# Substitutions in a nanobody against a DUF6968 protein

The target is a DUF6968 domain-containing protein from Gammaproteobacteria. The site spans helix, strand and loop, mixing hydrophobic side chains with charged ones.

Target sequence: MKRAIVKARFDAISIEGEQLTVKIAIRAPEPDPKSAGGDWRCKVKLDGLGNKTFIYGVDALQALSLALKFVESELRAFTDAGWHFYLPGCPDHPVDMAACYFPQL

Starting nanobody (VHH): QVQLVESGGGLVQAGGSLRLSCAASGSLGNVLNMGWYRQAPGKQRELVATINSEGSKLYADSVKGRFTISRDNAKNTVYLQMNSLKPEDTAVYYCRHQGQERFFLVDYWGQGTQVTVSS

The two are predicted to dock like this:
Amino acid sequence: MKRAIVKARFDAISIEGEQLTVKIAIRAPEPDPKSAGGDWRCKVKLDGLGNKTFIYGVDALQALSLALKFVESELRAFTDAGWHFYLPGCPDHPVDMAACYFPQL
Amino acid sequence: QVQLVESGGGLVQAGGSLRLSCAASGSLGNVLNMGWYRQAPGKQRELVATINSEGSKLYADSVKGRFTISRDNAKNTVYLQMNSLKPEDTAVYYCRHQGQERFFLVDYWGQGTQVTVSS
């Protein structure tokens, strides 16, 4: 039984008015059972975007760090495609995902 | 090292179709996303379409309904079918591969293929 250490939910609305619920789940980093080198992995699920994958690292910290960078990259692809994010059920409260969650400083 | 090689660009009349292909040379690790971007002269590079490892697709609004992205995992190849082409689709089209090699997120780009749509 594996539990996410991060869960988040947003509404995404396209320029044309299409609407999706985006759910983000990140599981705790774990040793990769198939790694000969003792690698770690971090499962990322991005419901609404369709991605479910493991992100790998040399240790738990790196696996988690790279998983977060992957989430950022996926959200940026959505905004580059013209989608805007909002708090759930709050279409008058836009969220700038990059500024709020992945600041560059 | 991975090289991405685009093909299928060229000159076409408005309303016509082209099919772009992008093949990866070399070994790909954990493939996360593949996609197409374009850049017209004097403009910033913009997303056209992406397809992830599970087959989910994302399109720019300007191409929805006209362009279709697909992939062939056995060949490590991504395609862009472009129908109902307009002069505003004229650009250099770049293939992109986002993945993970061992402990690095990788972000490879092709050299680009020119698409020119005449009126």

All structures and binding effects here are predicted by computation, not measured in a laboratory. Numbering runs sequentially along each chain rather than by an antibody scheme.

Initially, the binder's CDR1 lies against target Thr53, Ile55 and Phe70, CDR2 meets Gly50 to Lys52, and CDR3 reaches from Asp39 and Tyr56 to the helix bearing Ser73. Each step modifies the best design so far, the incumbent.

1. L105K seems to diminish predicted affinity sharply. In CDR3, Leu105 rests against target Leu66 and Lys69, and with lysine no reliable pose emerges. A positive charge probably suits neither the hydrophobic neighbour nor the positive one.

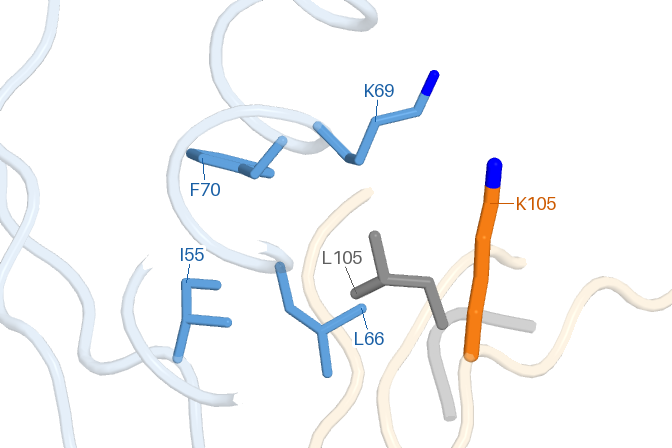
L105K near target Ile55, Leu66, Lys69 and Phe70, with the old side chain gray, the new one orange and target residues blue. Only one of the repeated predictions is pictured each time, with dashes for its possible hydrogen bonds; a bond that most other predictions lack is treated as absent in the text.

2. Predicted binding after E54N is better than the incumbent's. CDR2's Glu54 leans on target Lys52, whereas asparagine hydrogen-bonds to that residue's backbone, plausibly because an amide can donate where a carboxylate cannot. Binder Ser56 also gains a hydrogen bond and packing with target Gly50, while binder Leu32 leaves target Thr53. E54N is carried forward.

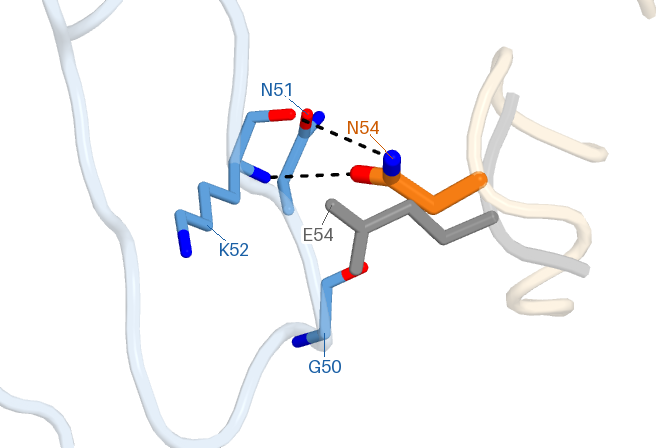
E54N beside target Gly50, Asn51 and Lys52.

3. The binder is changed by N54T and L105V, and what follows is a large predicted impairment. The incumbent uses these positions to bond to target Lys52's backbone and touch Lys69; the variant cannot be placed confidently. Either shorter, branched side chain might fail to reach.

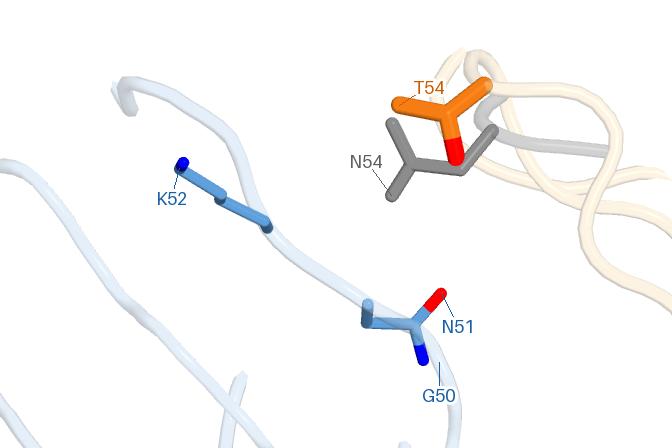
N54T beside target Gly50, Asn51 and Lys52.

4. The modelled affinity of the L58R variant comes out far behind the incumbent's. CDR2's Leu58 sits on a hydrophobic patch of target Ala77, Phe78 and Ala81. Arginine yields no convincing complex, and is probably too long and polar for that spot.

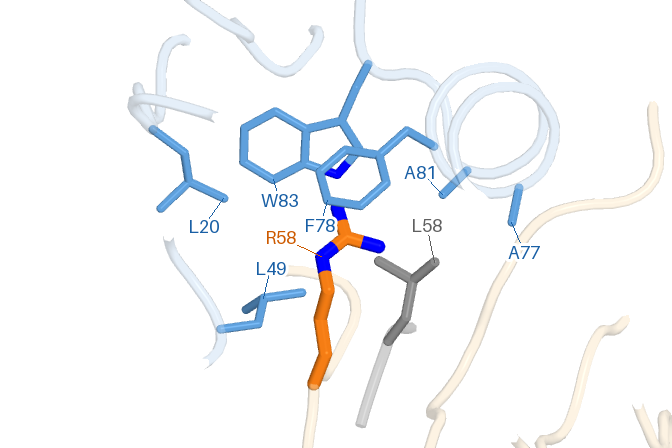
L58R with target residues including Ala77, Phe78, Ala81 and Trp83.

5. As a result of Q100S, computed affinity decreases steeply. CDR3's Gln100 lies against target Tyr56 and hydrogen-bonds to its backbone. Serine, which leaves the pose uncertain, may be too short to do either.

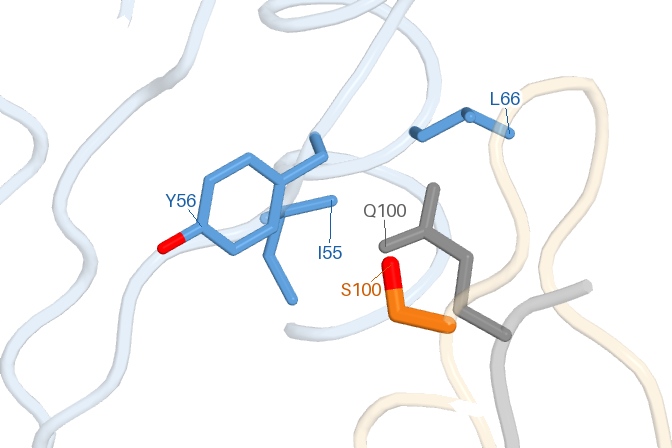
Q100S near target Ile55, Tyr56 and Leu66.

6. Q98E is expected to weaken the complex. This CDR3 residue keeps its hydrogen bond to target Ser73 and adds contact with Phe70, but now puts a negative charge near Glu74. Repulsion is a likely cost. Binder Asp61 also nears target Glu18, and binder Leu58 slips off target Ala77 and Ala81.

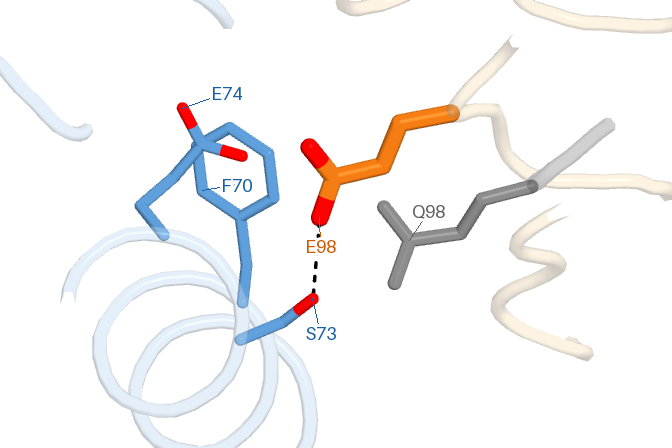
Q98E beside target Phe70, Ser73 and Glu74.

7. Y59D appears to lower predicted affinity. CDR2's Tyr59 only grazes target Ala81, and aspartate makes no lasting contact. So small a contact change does not explain the loss.

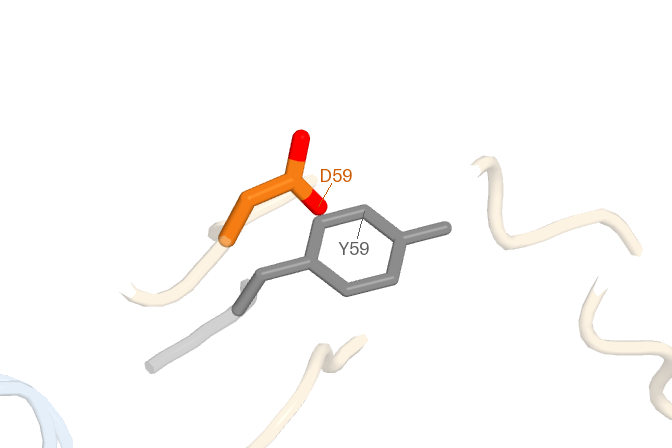
Y59D, with no target residue close enough to draw.

8. Modelled binding after N54D and F103P is far worse than the incumbent's. Binder Asn54 bonds to target Lys52's backbone and CDR3's Phe103 covers target Val58, but the variant has no dependable pose. Aspartate lacks the amide donor and proline may distort the loop; this step cannot separate the two.

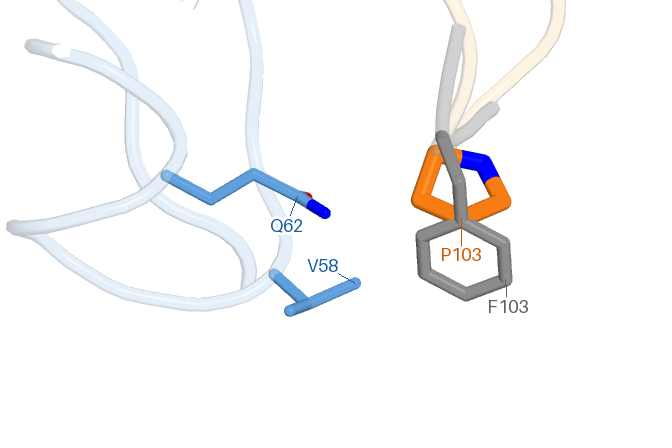
F103P near target Val58 and Gln62.

9. With L32V and Y59H in the binder, predicted binding is impaired. In CDR1, valine keeps leucine's contact with target Phe70 but trades Ile55 for Thr53, while histidine gives up tyrosine's light touch on target Ala81. Binder Phe103 gains target Tyr56, and binder Leu58 loses target Ala77. Either substitution could be responsible.

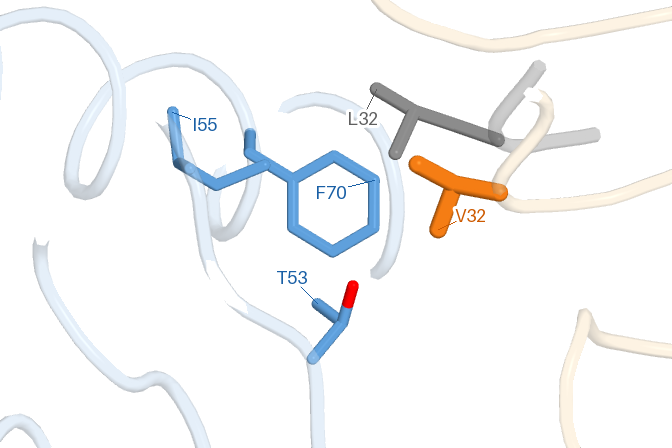
L32V among target Thr53, Ile55 and Phe70.

10. Set against the incumbent, N33F comes out far behind in computed affinity. CDR1's Asn33 hydrogen-bonds to target Glu74. Phenylalanine cannot, and would put a bulky nonpolar ring beside a charge, which may be why no clear pose is found.

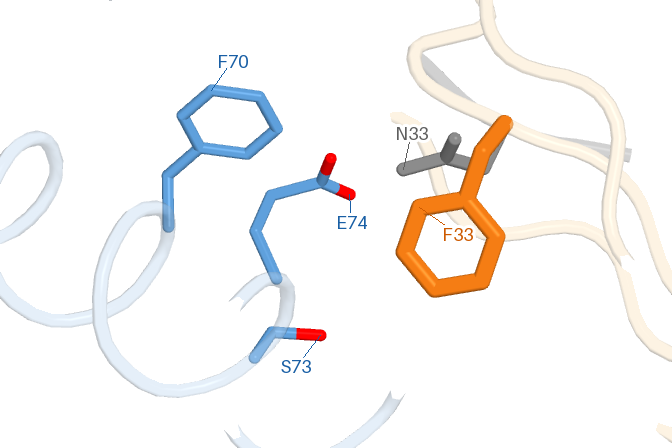
N33F beside target Phe70, Ser73 and Glu74.

11. With Q100I, predicted affinity drops heavily. Binder Gln100 supplies both packing and a backbone hydrogen bond at target Tyr56, and the isoleucine variant has no trustworthy placement. Hydrophobic bulk apparently cannot replace the amide.

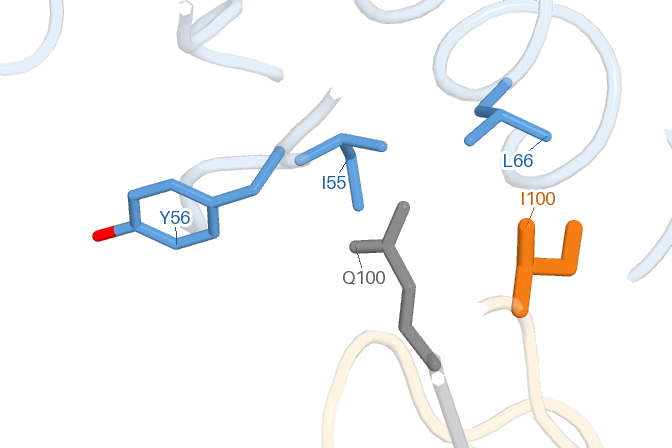
Q100I near target Ile55, Tyr56 and Leu66.

12. S56A is expected to strengthen the complex. CDR2's Ser56 touches target Gly50 and hydrogen-bonds to its backbone; alanine keeps only the packing. The contacts alone do not explain the gain, though the bond may not repay the cost of stripping water from the hydroxyl. S56A joins E54N in the incumbent.

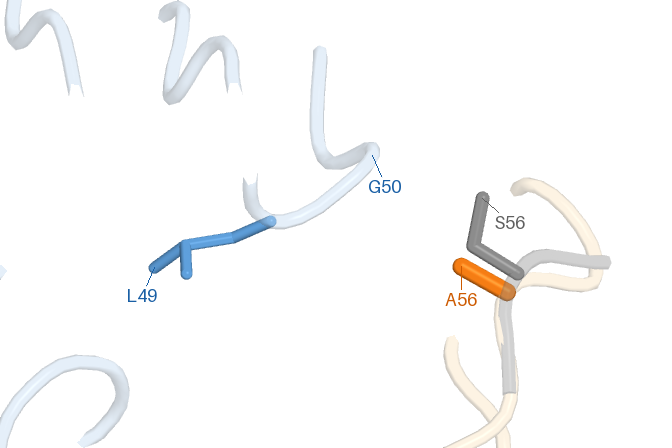
S56A beside target Leu49 and Gly50.

13. L32Y with R102K seems to diminish modelled affinity greatly. Tyrosine touches target Ile55 and Phe70 as leucine does, but CDR3's Arg102 has a salt bridge to target Asp39 that lysine does not keep. Binder Leu47 and Leu58 both lose target Ala77, although binder Phe103 gains target Tyr56. The missing bridge and the larger ring are both plausible causes.

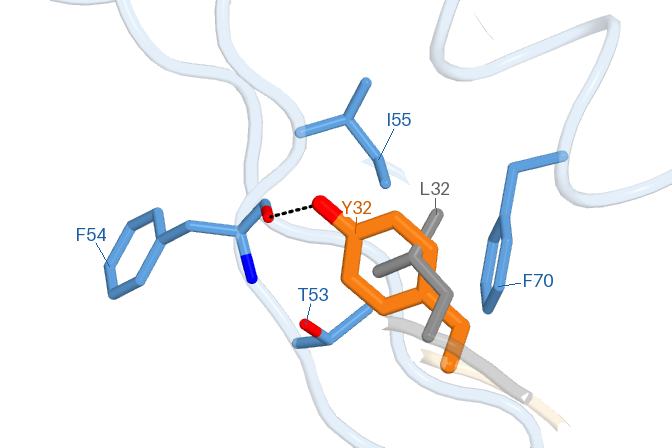
L32Y among target Thr53, Phe54, Ile55 and Phe70.

14. Predicted binding after N54D alone is much worse than the incumbent's. The bond to target Lys52's backbone disappears, aspartate merely brushes target Phe54, and the pose shifts. Target Glu74 now pairs with binder Arg96 and Gln98 instead of Asn33, while binder Leu32 and Leu47 lose target Ile55 and Ala77, respectively. Since aspartate matches asparagine in size, the site seems to prefer a neutral donor.

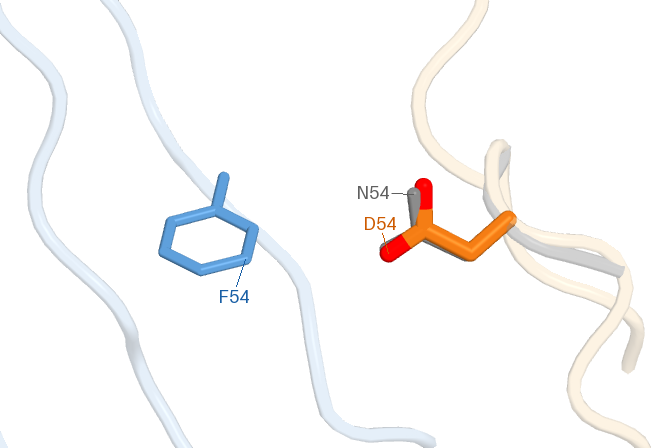
N54D near target Phe54, with the old binder laid onto the new pose.

15. The binder takes L32Y and N54P, and a severe predicted impairment follows. The original residues contact target Ile55 and Phe70 and the Lys52 backbone, respectively; the variant finds no credible pose. Proline cannot donate a hydrogen bond and tyrosine may crowd its neighbours, but neither is tested alone.

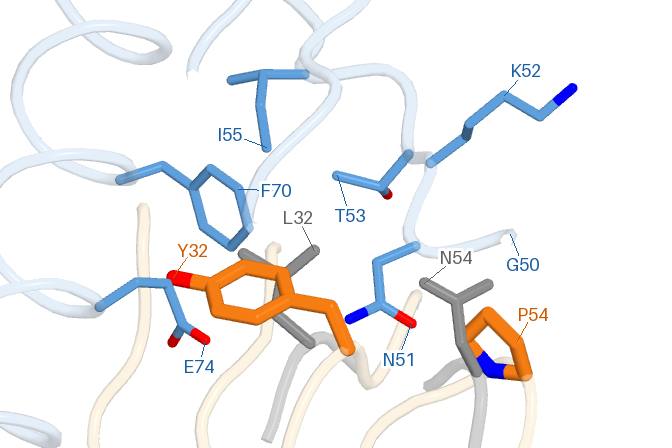
L32Y and N54P with target residues including Lys52, Thr53, Ile55 and Phe70.

16. The computed affinity of L58F falls far behind the incumbent's. Binder Leu58 fits against target Ala77, Phe78 and Ala81, whereas phenylalanine leaves the complex unresolved. Together with L58R, this suggests that size and shape matter here as well as hydrophobicity.

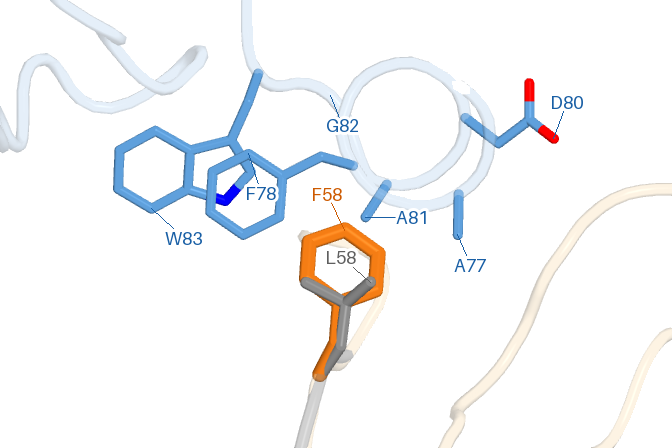
L58F laid onto the earlier design's pose, near target residues including Ala77, Phe78, Ala81 and Trp83.

17. As a result of N52D and Y59W, predicted affinity decreases greatly. CDR2's Asn52 bonds to target Gly50's backbone and touches Asn51, while aspartate holds neither. Tryptophan only skims target Ala81 and Trp83, and binder Phe103 gains target Tyr56. The lost amide is a reasonable suspect, though tryptophan may contribute.

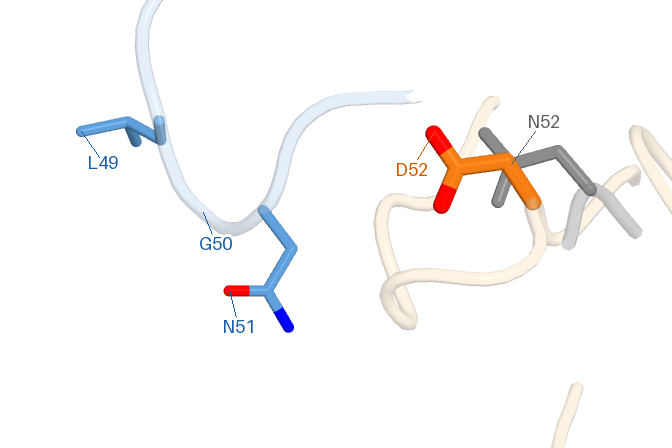
N52D beside target Leu49, Gly50 and Asn51.

18. N30R with Q100N is expected to strengthen the complex. CDR1's Asn30 hardly reaches target Phe54 and Tyr56, whereas arginine settles against Tyr56. Binder Asn100 keeps glutamine's packing and backbone bond at target Tyr56 and adds Ile55. Framework Asp61 also gains a backbone-to-backbone hydrogen bond with target Ala81. Closer packing around the strand may explain the gain, which cannot be assigned to either substitution. Both are carried forward.

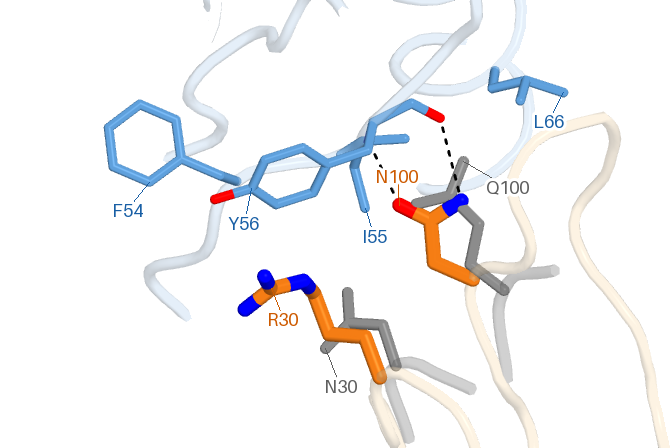
Q100N and N30R with target Phe54, Ile55, Tyr56 and Leu66.

19. N100L seems to cut predicted affinity drastically. Binder Asn100 contacts target Ile55 and Tyr56 and bonds to the latter's backbone. Leucine is similar in shape but nonpolar, and gives no reliable pose, again pointing to the amide's hydrogen bond.

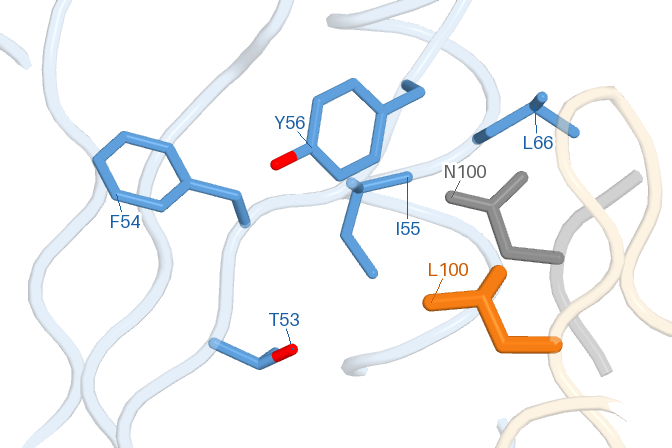
N100L near target residues including Ile55, Tyr56 and Leu66.

The best design overall comes from step 18. It carries N30R, E54N, S56A and Q100N, and is predicted to bind far better than the start, with a confidently modelled interface.

Final sequence: QVQLVESGGGLVQAGGSLRLSCAASGSLGRVLNMGWYRQAPGKQRELVATINSNGAKLYADSVKGRFTISRDNAKNTVYLQMNSLKPEDTAVYYCRHQGNERFFLVDYWGQGTQVTVSS

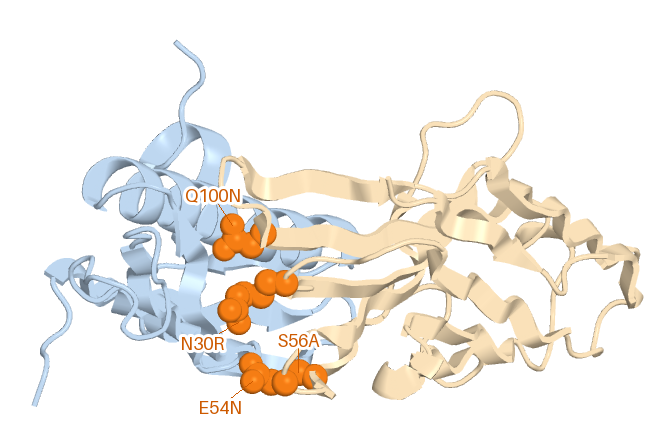
The whole final complex, with the target pale blue, the binder pale orange and side chains that differ from the start as orange spheres.

The predictions favor neutral amides facing the target's backbone: binder Asn52, Asn54 and Asn100 bond to target Gly50, Lys52 and Tyr56. Two more binder amides, Asn33 and Gln98, meet Glu74 and Ser73 on the target helix. At binder position 56, alanine is preferred to serine.

They also favor keeping binder leucines at 32, 58 and 105, against target Ile55 and Phe70, the patch around Phe78, and Leu66. Binder Phe103 covers target Val58, Arg102 pairs with target Asp39 and Arg30 lies on target Tyr56, though these three and Leu32 are only changed alongside other positions.

The changes to avoid in the binder are acids at 54, 59 and 98, lysine at 105, larger side chains at 58, an aromatic ring at 33, and anything at 100 that gives up the amide.